Designing a minibinder against a Variovorax HIT domain-containing protein

The starting design is a 73-residue minibinder that lays its four-stranded sheet against a HIT domain-containing protein from Variovorax.

Target: MPGCPLCEAAGGRLLFDGPSFRLIHATEAGFPAFYRVVWRDHAREFTDLTPGDRVLCMEAVAALEETLREHLAPTKVNVAALGNAVPHLHWHVIARFDWDSHFPAPVWAPAQRGVPAQRLQAVQALLPAAEAQMAARLAALRGRARLSRRPRPPASHVRSRRRRSLRSPALGPDLGTPEALAARSAGRGAVRRRGPGAACHAA

Starting binder: MVDVYFWSVNGKYKFALVLPKEVKVDKEKLEKLGAKIQVFKDKKNLYVVGEIETKDEDEAEKIAEKAEKAVSQ

This is the structural model for those sequences.
Amino acid sequence: MPGCPLCEAAGGRLLFDGPSFRLIHATEAGFPAFYRVVWRDHAREFTDLTPGDRVLCMEAVAALEETLREHLAPTKVNVAALGNAVPHLHWHVIARFDWDSHFPAPVWAPAQRGVPAQRLQAVQALLPAAEAQMAARLAALRGRARLSRRPRPPASHVRSRRRRSLRSPALGPDLGTPEALAARSAGRGAVRRRGPGAACHAA
Amino acid sequence: MVDVYFWSVNGKYKFALVLPKEVKVDKEKLEKLGAKIQVFKDKKNLYVVGEIETKDEDEAEKIAEKAEKAVSQ
Repeated sequence: MPGCPLCEAAGGRLLFDGPSFRLIHATEAGFPAFYRVVWRDHAREFTDLTPGDRVLCMEAVAALEETLREHLAPTKVNVAALGNAVPHLHWHVIARFDWDSHFPAPVWAPAQRGVPAQRLQAVQALLPAAEAQMAARLAALRGRARLSRRPRPPASHVRSRRRRSLRSPALGPDLGTPEALAARSAGRGAVRRRGPGAACHAA
Repeated sequence: MVDVYFWSVNGKYKFALVLPKEVKVDKEKLEKLGAKIQVFKDKKNLYVVGEIETKDEDEAEKIAEKAEKAVSQ
């Protein structure tokens, strides 16, 4: 979809790129474990997915949450799909700690406190292992039992199969911080001024 | 018994082997095939996750296949 930042770019630090969805890390100041499952095709709403794709999407979200719980022992994991500013289906999966800058409020609310650098660094140190296991679990969702290989008609088979690029009628704006969230998340948490918090108003 | 997955991200090829958690894995042996290896365990499985060093897809797939065979023996 031309003009969609999640169609035109990864939208963050890319960790897994599958045929149906991708995993990205969002750079959000004060939230070192902020992830998104981004649906590959430009779907506006969750119910634009087939029932089977809805299950696959939610199993991907669950794999992230399980991994975050196992590696980081967070106080809570937040799961949300908004999409007001970028109406391309994506699910936030965020490890929350009772010491984080916003707890118990949503990440898009005003910050309530500063966050000690030592606590951020401790979480950041755990992320490489968590992220490797996330990617492995997501890879396992596609295929129940097989090395994923192209039968033999290689590239054309892959390219023309992107039929899921079917569009839904566009409606509803995104999280309220489109530029900061989508494209800029790859570079930095510039959105922490309320943008990301504002983007999660529905929390 | 061994589920094998192969994918790419950021121009790098990766694999995952999903094994029964009782299996013993020789990380150094697998790394000699041309990958950096991390091993994870959860309640159900042992995961062997490799980042493959070569940028050639055909060579990378062969490395993933060799890794799968090495743990299946």

Binder residues Tyr5, Trp7, Ala16, Phe40 and Tyr47 cover an alanine-rich target helix from Ala129 to Ala140, while binder Val9 and Asn10 meet a target strand at Leu14 and Leu15. Salt bridges join binder Asp42 to target Arg137 and binder Glu57 to target Arg150.

All structures and effects here are inferred from computer predictions, not measured. Each round swaps binder residues in the reference, the best design so far.

1. What does p.Asp58Glu do in the second helix? The modelled interaction gets weaker. Neither acid keeps a contact with the target, so the contacts do not explain the loss.

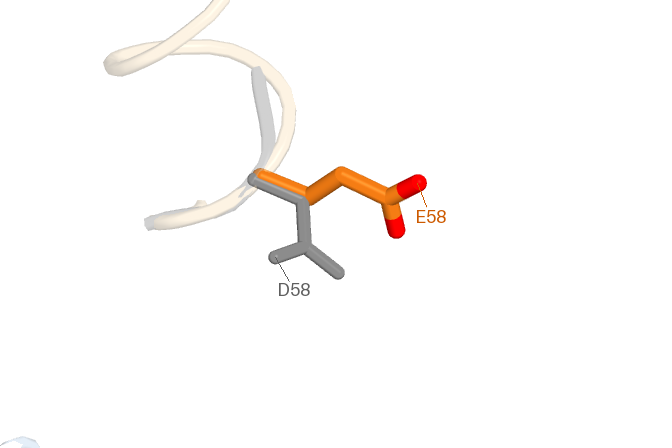
The p.Asp58Glu swap, old side chain gray and new orange, with no target residue (blue in other close-ups) near enough to draw. Dashes in these pictures mark polar contacts in a single prediction; the discussion ignores those that don't recur across predictions.

2. How does p.Val4Leu + p.Gln38Tyr + p.Asp58Glu fare? It outperforms the reference in silico and replaces it. On the third strand, Gln38 only grazes target Pro128, Ala129 and Ala132, whereas tyrosine rests against them. Binder Val49 gains target Ala132 and Ala136, though binder Asn10 loses its hydrogen bond to the backbone of target Leu14. Leu4 and Glu58 make no lasting contact, so the ring is the likeliest contributor, but it is not tested alone.

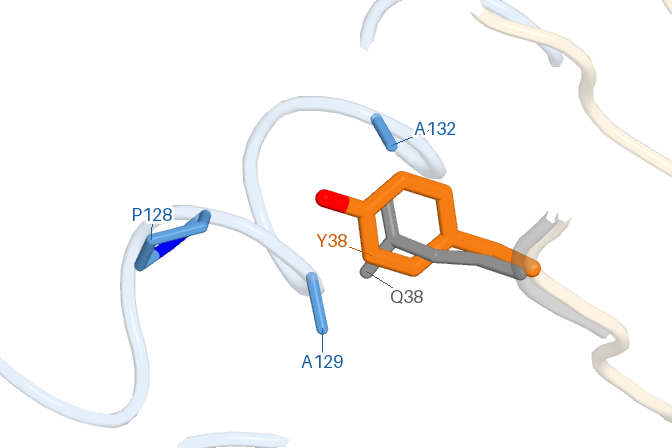
The p.Gln38Tyr swap with target Pro128, Ala129 and Ala132.

3. What follows from p.Glu51Tyr on the fourth strand? The result is a far poorer predicted binder. Glu51 just brushes target Ala132, and with tyrosine the binder cannot be placed reliably. The ring may be too bulky here.

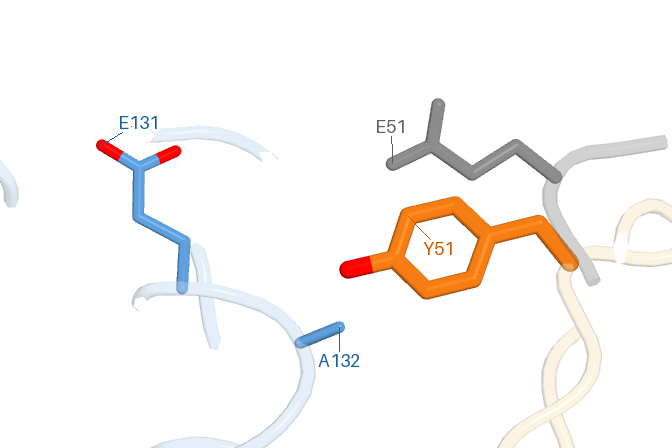
The p.Glu51Tyr swap with target Glu131 and Ala132.

4. What about p.Leu4Tyr + p.Phe6Asp + p.Glu57Ala? The set is computed to be unfavorable. Tyr4 skims target Arg161 and Arg162, position 6 trades a faint contact with target Arg152 for one with Arg163, and Ala57 meets target Ala155. These apparently fail to offset other costs, perhaps including binder Val49's lost contact with target Ala136.

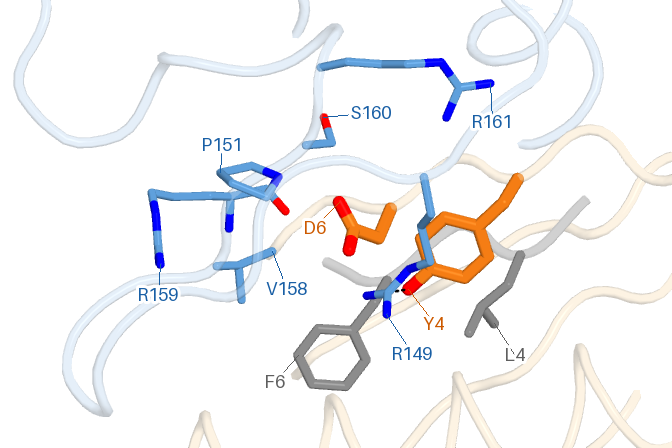
The p.Phe6Asp and p.Leu4Tyr swaps with target Arg149, Pro151 and Val158 to Arg161.

5. How does p.Tyr47Trp on the fourth strand compare? The modelled interaction gets much stronger, and this becomes the reference. Tyrosine lies against target Arg137 alone, while tryptophan also covers Ala136 and Ala140, and binder Trp7 now reaches Ala136 too. Small alanine side chains leave a shallow, nonpolar surface that probably suits the broader ring.

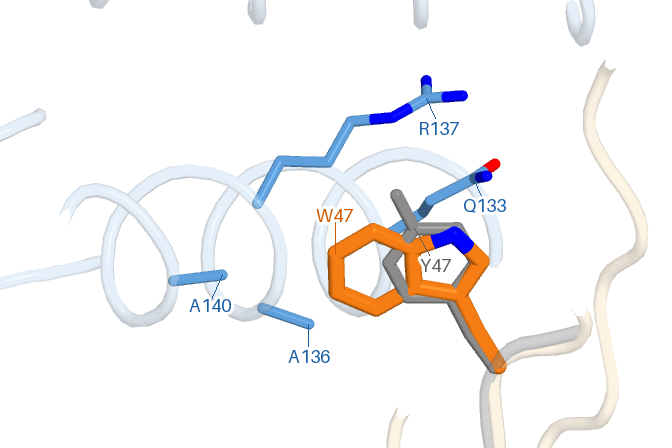
The p.Tyr47Trp swap with target Gln133, Ala136, Arg137 and Ala140.

6. What happens with p.Ala16Gly on the second strand? It underperforms in silico. Alanine's methyl group sits against target Ala136, and glycine loses that contact. It may leave a gap or loosen the strand.

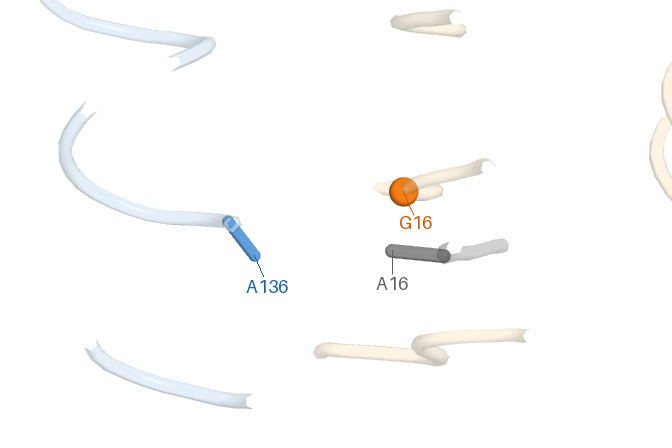
The p.Ala16Gly swap with target Ala136.

7. What does p.Leu4Ile do on the first strand? Predicted binding is about the same, and Leu4 stays. Neither of these similar side chains holds a target contact.

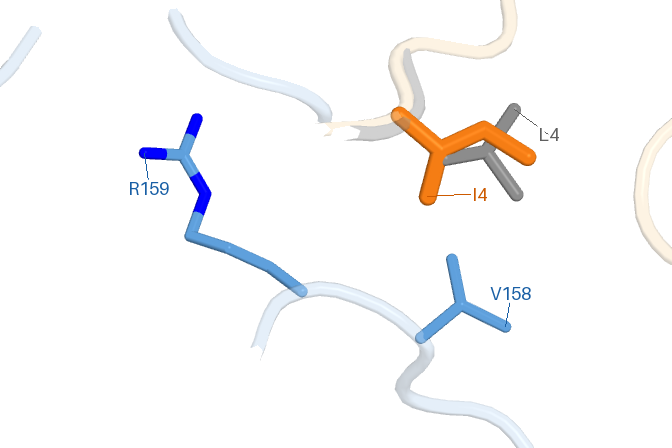
The p.Leu4Ile swap with target Val158 and Arg159.

8. How does p.Leu4Met + p.Tyr38Asn + p.Val49Glu fare? It is expected to be a much weaker binder, with no dependable placement on the target. The swaps remove Tyr38's ring and put a charge where Val49 meets target Ala132 and Ala136. Burying an acid against methyl groups is usually costly, but the blame cannot be assigned to one swap.

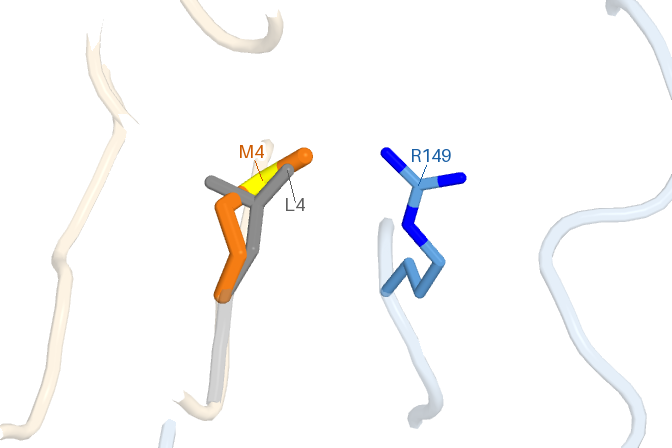
The p.Leu4Met swap, overlaid on the reference pose, with target Arg149.

9. What comes of p.Tyr5His + p.Trp47Tyr + p.Glu51Thr? The modelled interaction gets much weaker, and the binder sits differently. His5 keeps target Ala139 and Ala140 and adds a hydrogen bond to the Ala139 backbone, but Tyr47 gives up target Ala136 and Ala140, and Thr51 loses a light touch on target Ala132. Round 5 makes the missing tryptophan a likely cause.

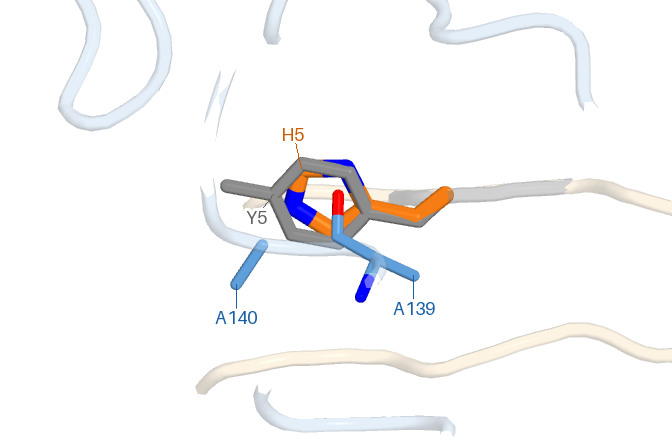
The p.Tyr5His swap with target Ala139 and Ala140.

10. What about p.Tyr38Val? This is a poorer predicted binder. Valine does not reach target Pro128, Ala129 or Ala132, and binder Val49 also loses Ala132. Binder Phe40 picks up that alanine and binder Asn10 regains its hydrogen bond, but the ring's coverage appears to be worth more.

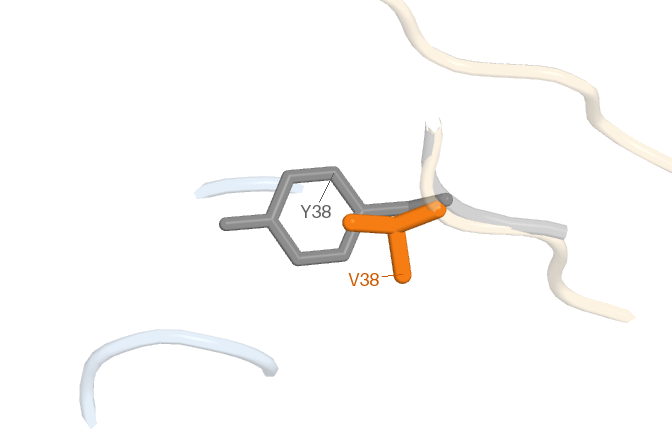
The p.Tyr38Val swap, with no target residue near enough to draw.

11. How does p.Phe40Leu on the third strand compare? It comes out about level in silico, so Phe40 stays. Phenylalanine contacts target His71, Ala129 and Gln133, while leucine, in a different pose, keeps only Gln133. This ring seems dispensable.

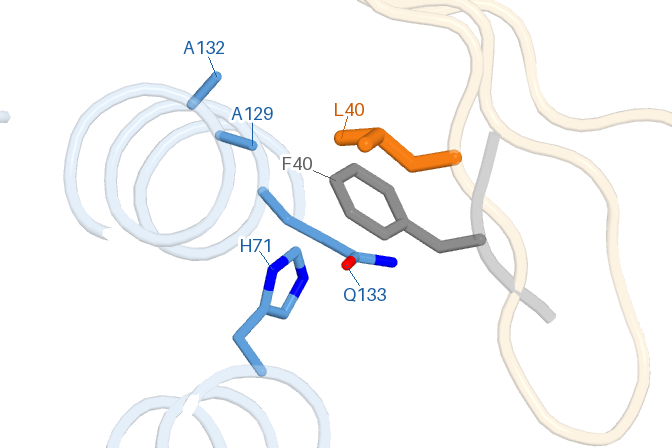
The p.Phe40Leu swap with target His71, Ala129, Ala132 and Gln133.

12. What happens with p.Lys12Glu on the second strand? The swap is computed to be favorable and joins the reference. Neither residue contacts the target consistently, but binder Asn10 recovers its hydrogen bond to target Leu14. A negative charge may suit the target's arginine-rich tail at a distance, though no direct contact shows this.

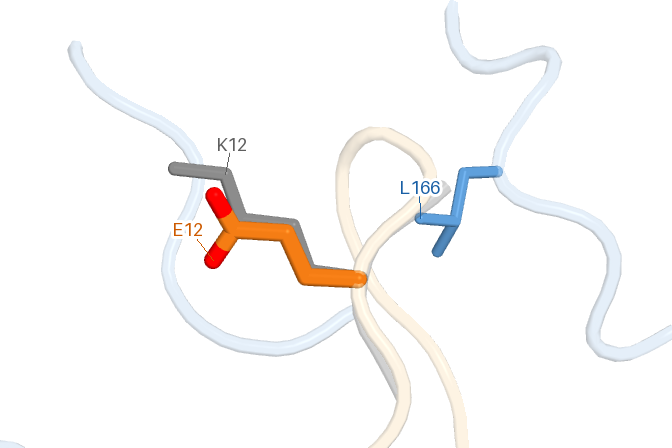
The p.Lys12Glu swap with target Leu166.

13. What does p.Glu68Ala do in the second helix? The modelled interaction hardly changes, and Glu68 stays. Its glancing contact with target Arg149 disappears at little apparent cost.

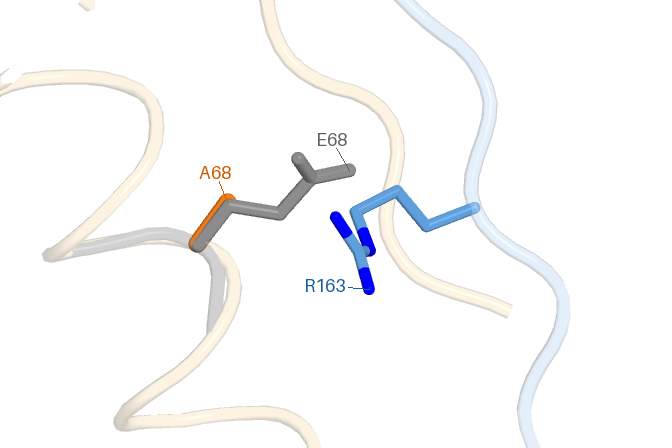
The p.Glu68Ala swap with target Arg163.

14. How does p.Asp3Trp + p.Tyr5Arg + p.Asp42Trp fare? It underperforms badly in silico and adopts another pose. Trp3 gains target Ala140 and Leu147, while Arg5 replaces tyrosine's packing against target Ala139 and Ala140 with a hydrogen bond to the Ala139 backbone. Trp42 lies against target Arg137 but cannot form the salt bridge. Either loss could contribute.

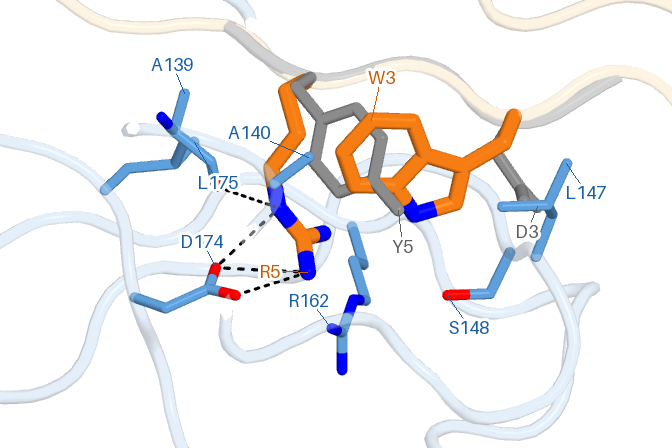
The p.Tyr5Arg and p.Asp3Trp swaps with target residues including Ala139, Ala140 and Leu147.

15. What follows from p.Glu12Arg + p.Asp42Ser + p.Glu65Asn? The variant is expected to be a weaker binder. The salt bridge from loop position 42 to target Arg137 dwindles to a faint contact, and binder Asn10 loses its hydrogen bond. Positions 12 and 65 hold no contact before or after. The broken bridge and the overall loss of negative charge are both plausible causes.

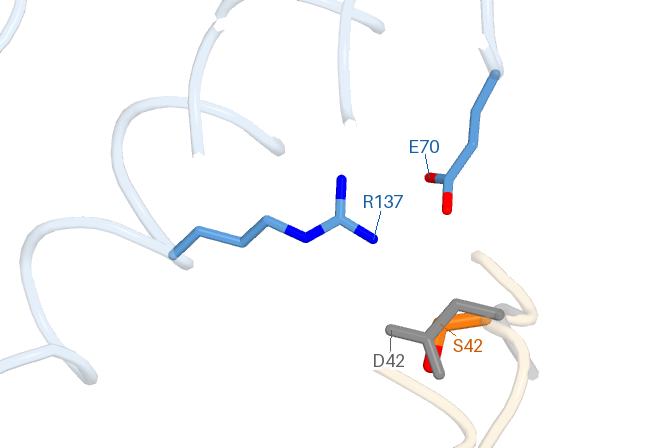
The p.Asp42Ser swap with target Glu70 and Arg137.

16. What about p.Ser8Asp on the first strand? Predicted binding holds steady, and Ser8 stays. Neither residue engages the target. Binder Asn10 again loses its hydrogen bond, suggesting that this bond is not decisive.

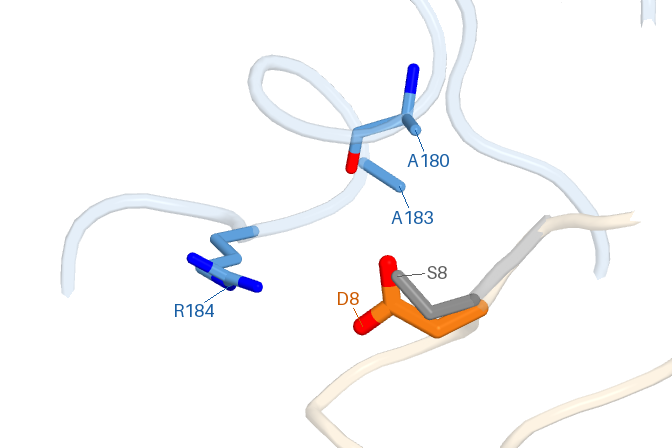
The p.Ser8Asp swap with target Ala180, Ala183 and Arg184.

17. How does p.Glu61Ser in the second helix compare? It is computed to be roughly neutral and is not kept. The pose differs, but neither side chain has a lasting target contact.

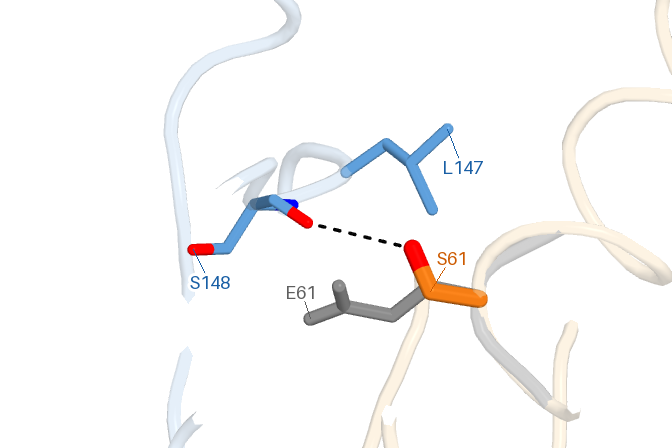
The p.Glu61Ser swap with target Leu147 and Ser148.

18. What comes of p.Ser8Gly? It roughly matches the reference in silico, which stays unchanged. Unlike binder Ala16, Ser8 has no regular target contact for glycine to remove.

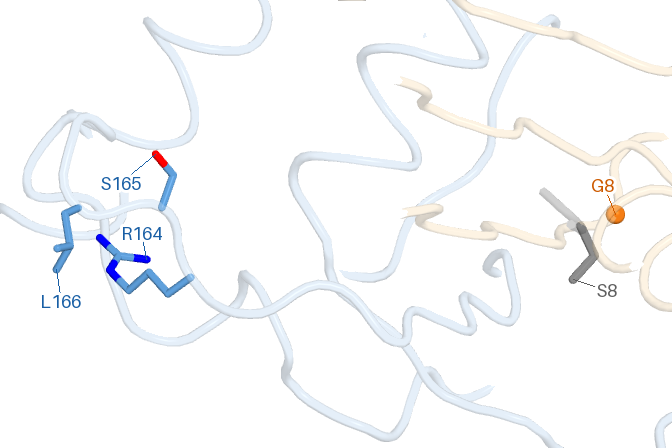
The p.Ser8Gly swap with target Arg164, Ser165 and Leu166.

The best design is the reference from round 12, carrying p.Val4Leu + p.Lys12Glu + p.Gln38Tyr + p.Tyr47Trp + p.Asp58Glu. It is a far better predicted binder than the start, with a confidently modelled interface.

Final binder: MVDLYFWSVNGEYKFALVLPKEVKVDKEKLEKLGAKIYVFKDKKNLWVVGEIETKDEEEAEKIAEKAEKAVSQ

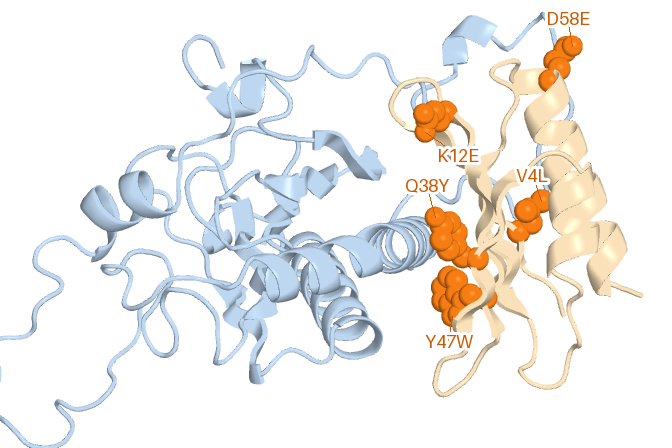
The final complex, target pale blue and binder pale orange, with side chains that differ from the start as orange spheres.

The predictions favor a largely nonpolar sheet face that covers the target helix from Pro128 to Ala140. On the binder, that means tryptophan at 47, the clearest single gain, and tyrosine at 38, with compact Ala16 and Val49 against target Ala136. Binder Tyr5 and Trp7 cover target Ala139, and binder Trp7, Val9 and Asn10 reach the target strand from Leu14 to Phe16, although none of these is tested alone. Position 40 accepts phenylalanine or leucine. The predictions also favor glutamate over lysine at 12 and, less certainly, Asp42 opposite target Arg137, while acids at binder positions 8, 61 and 68 matter little.

They disfavor glycine at 16, valine at 38 and tyrosine at 51. Combined swaps also caution against a charge at 49, replacing Tyr5 or breaking the Asp42 salt bridge, even when new contacts appear elsewhere.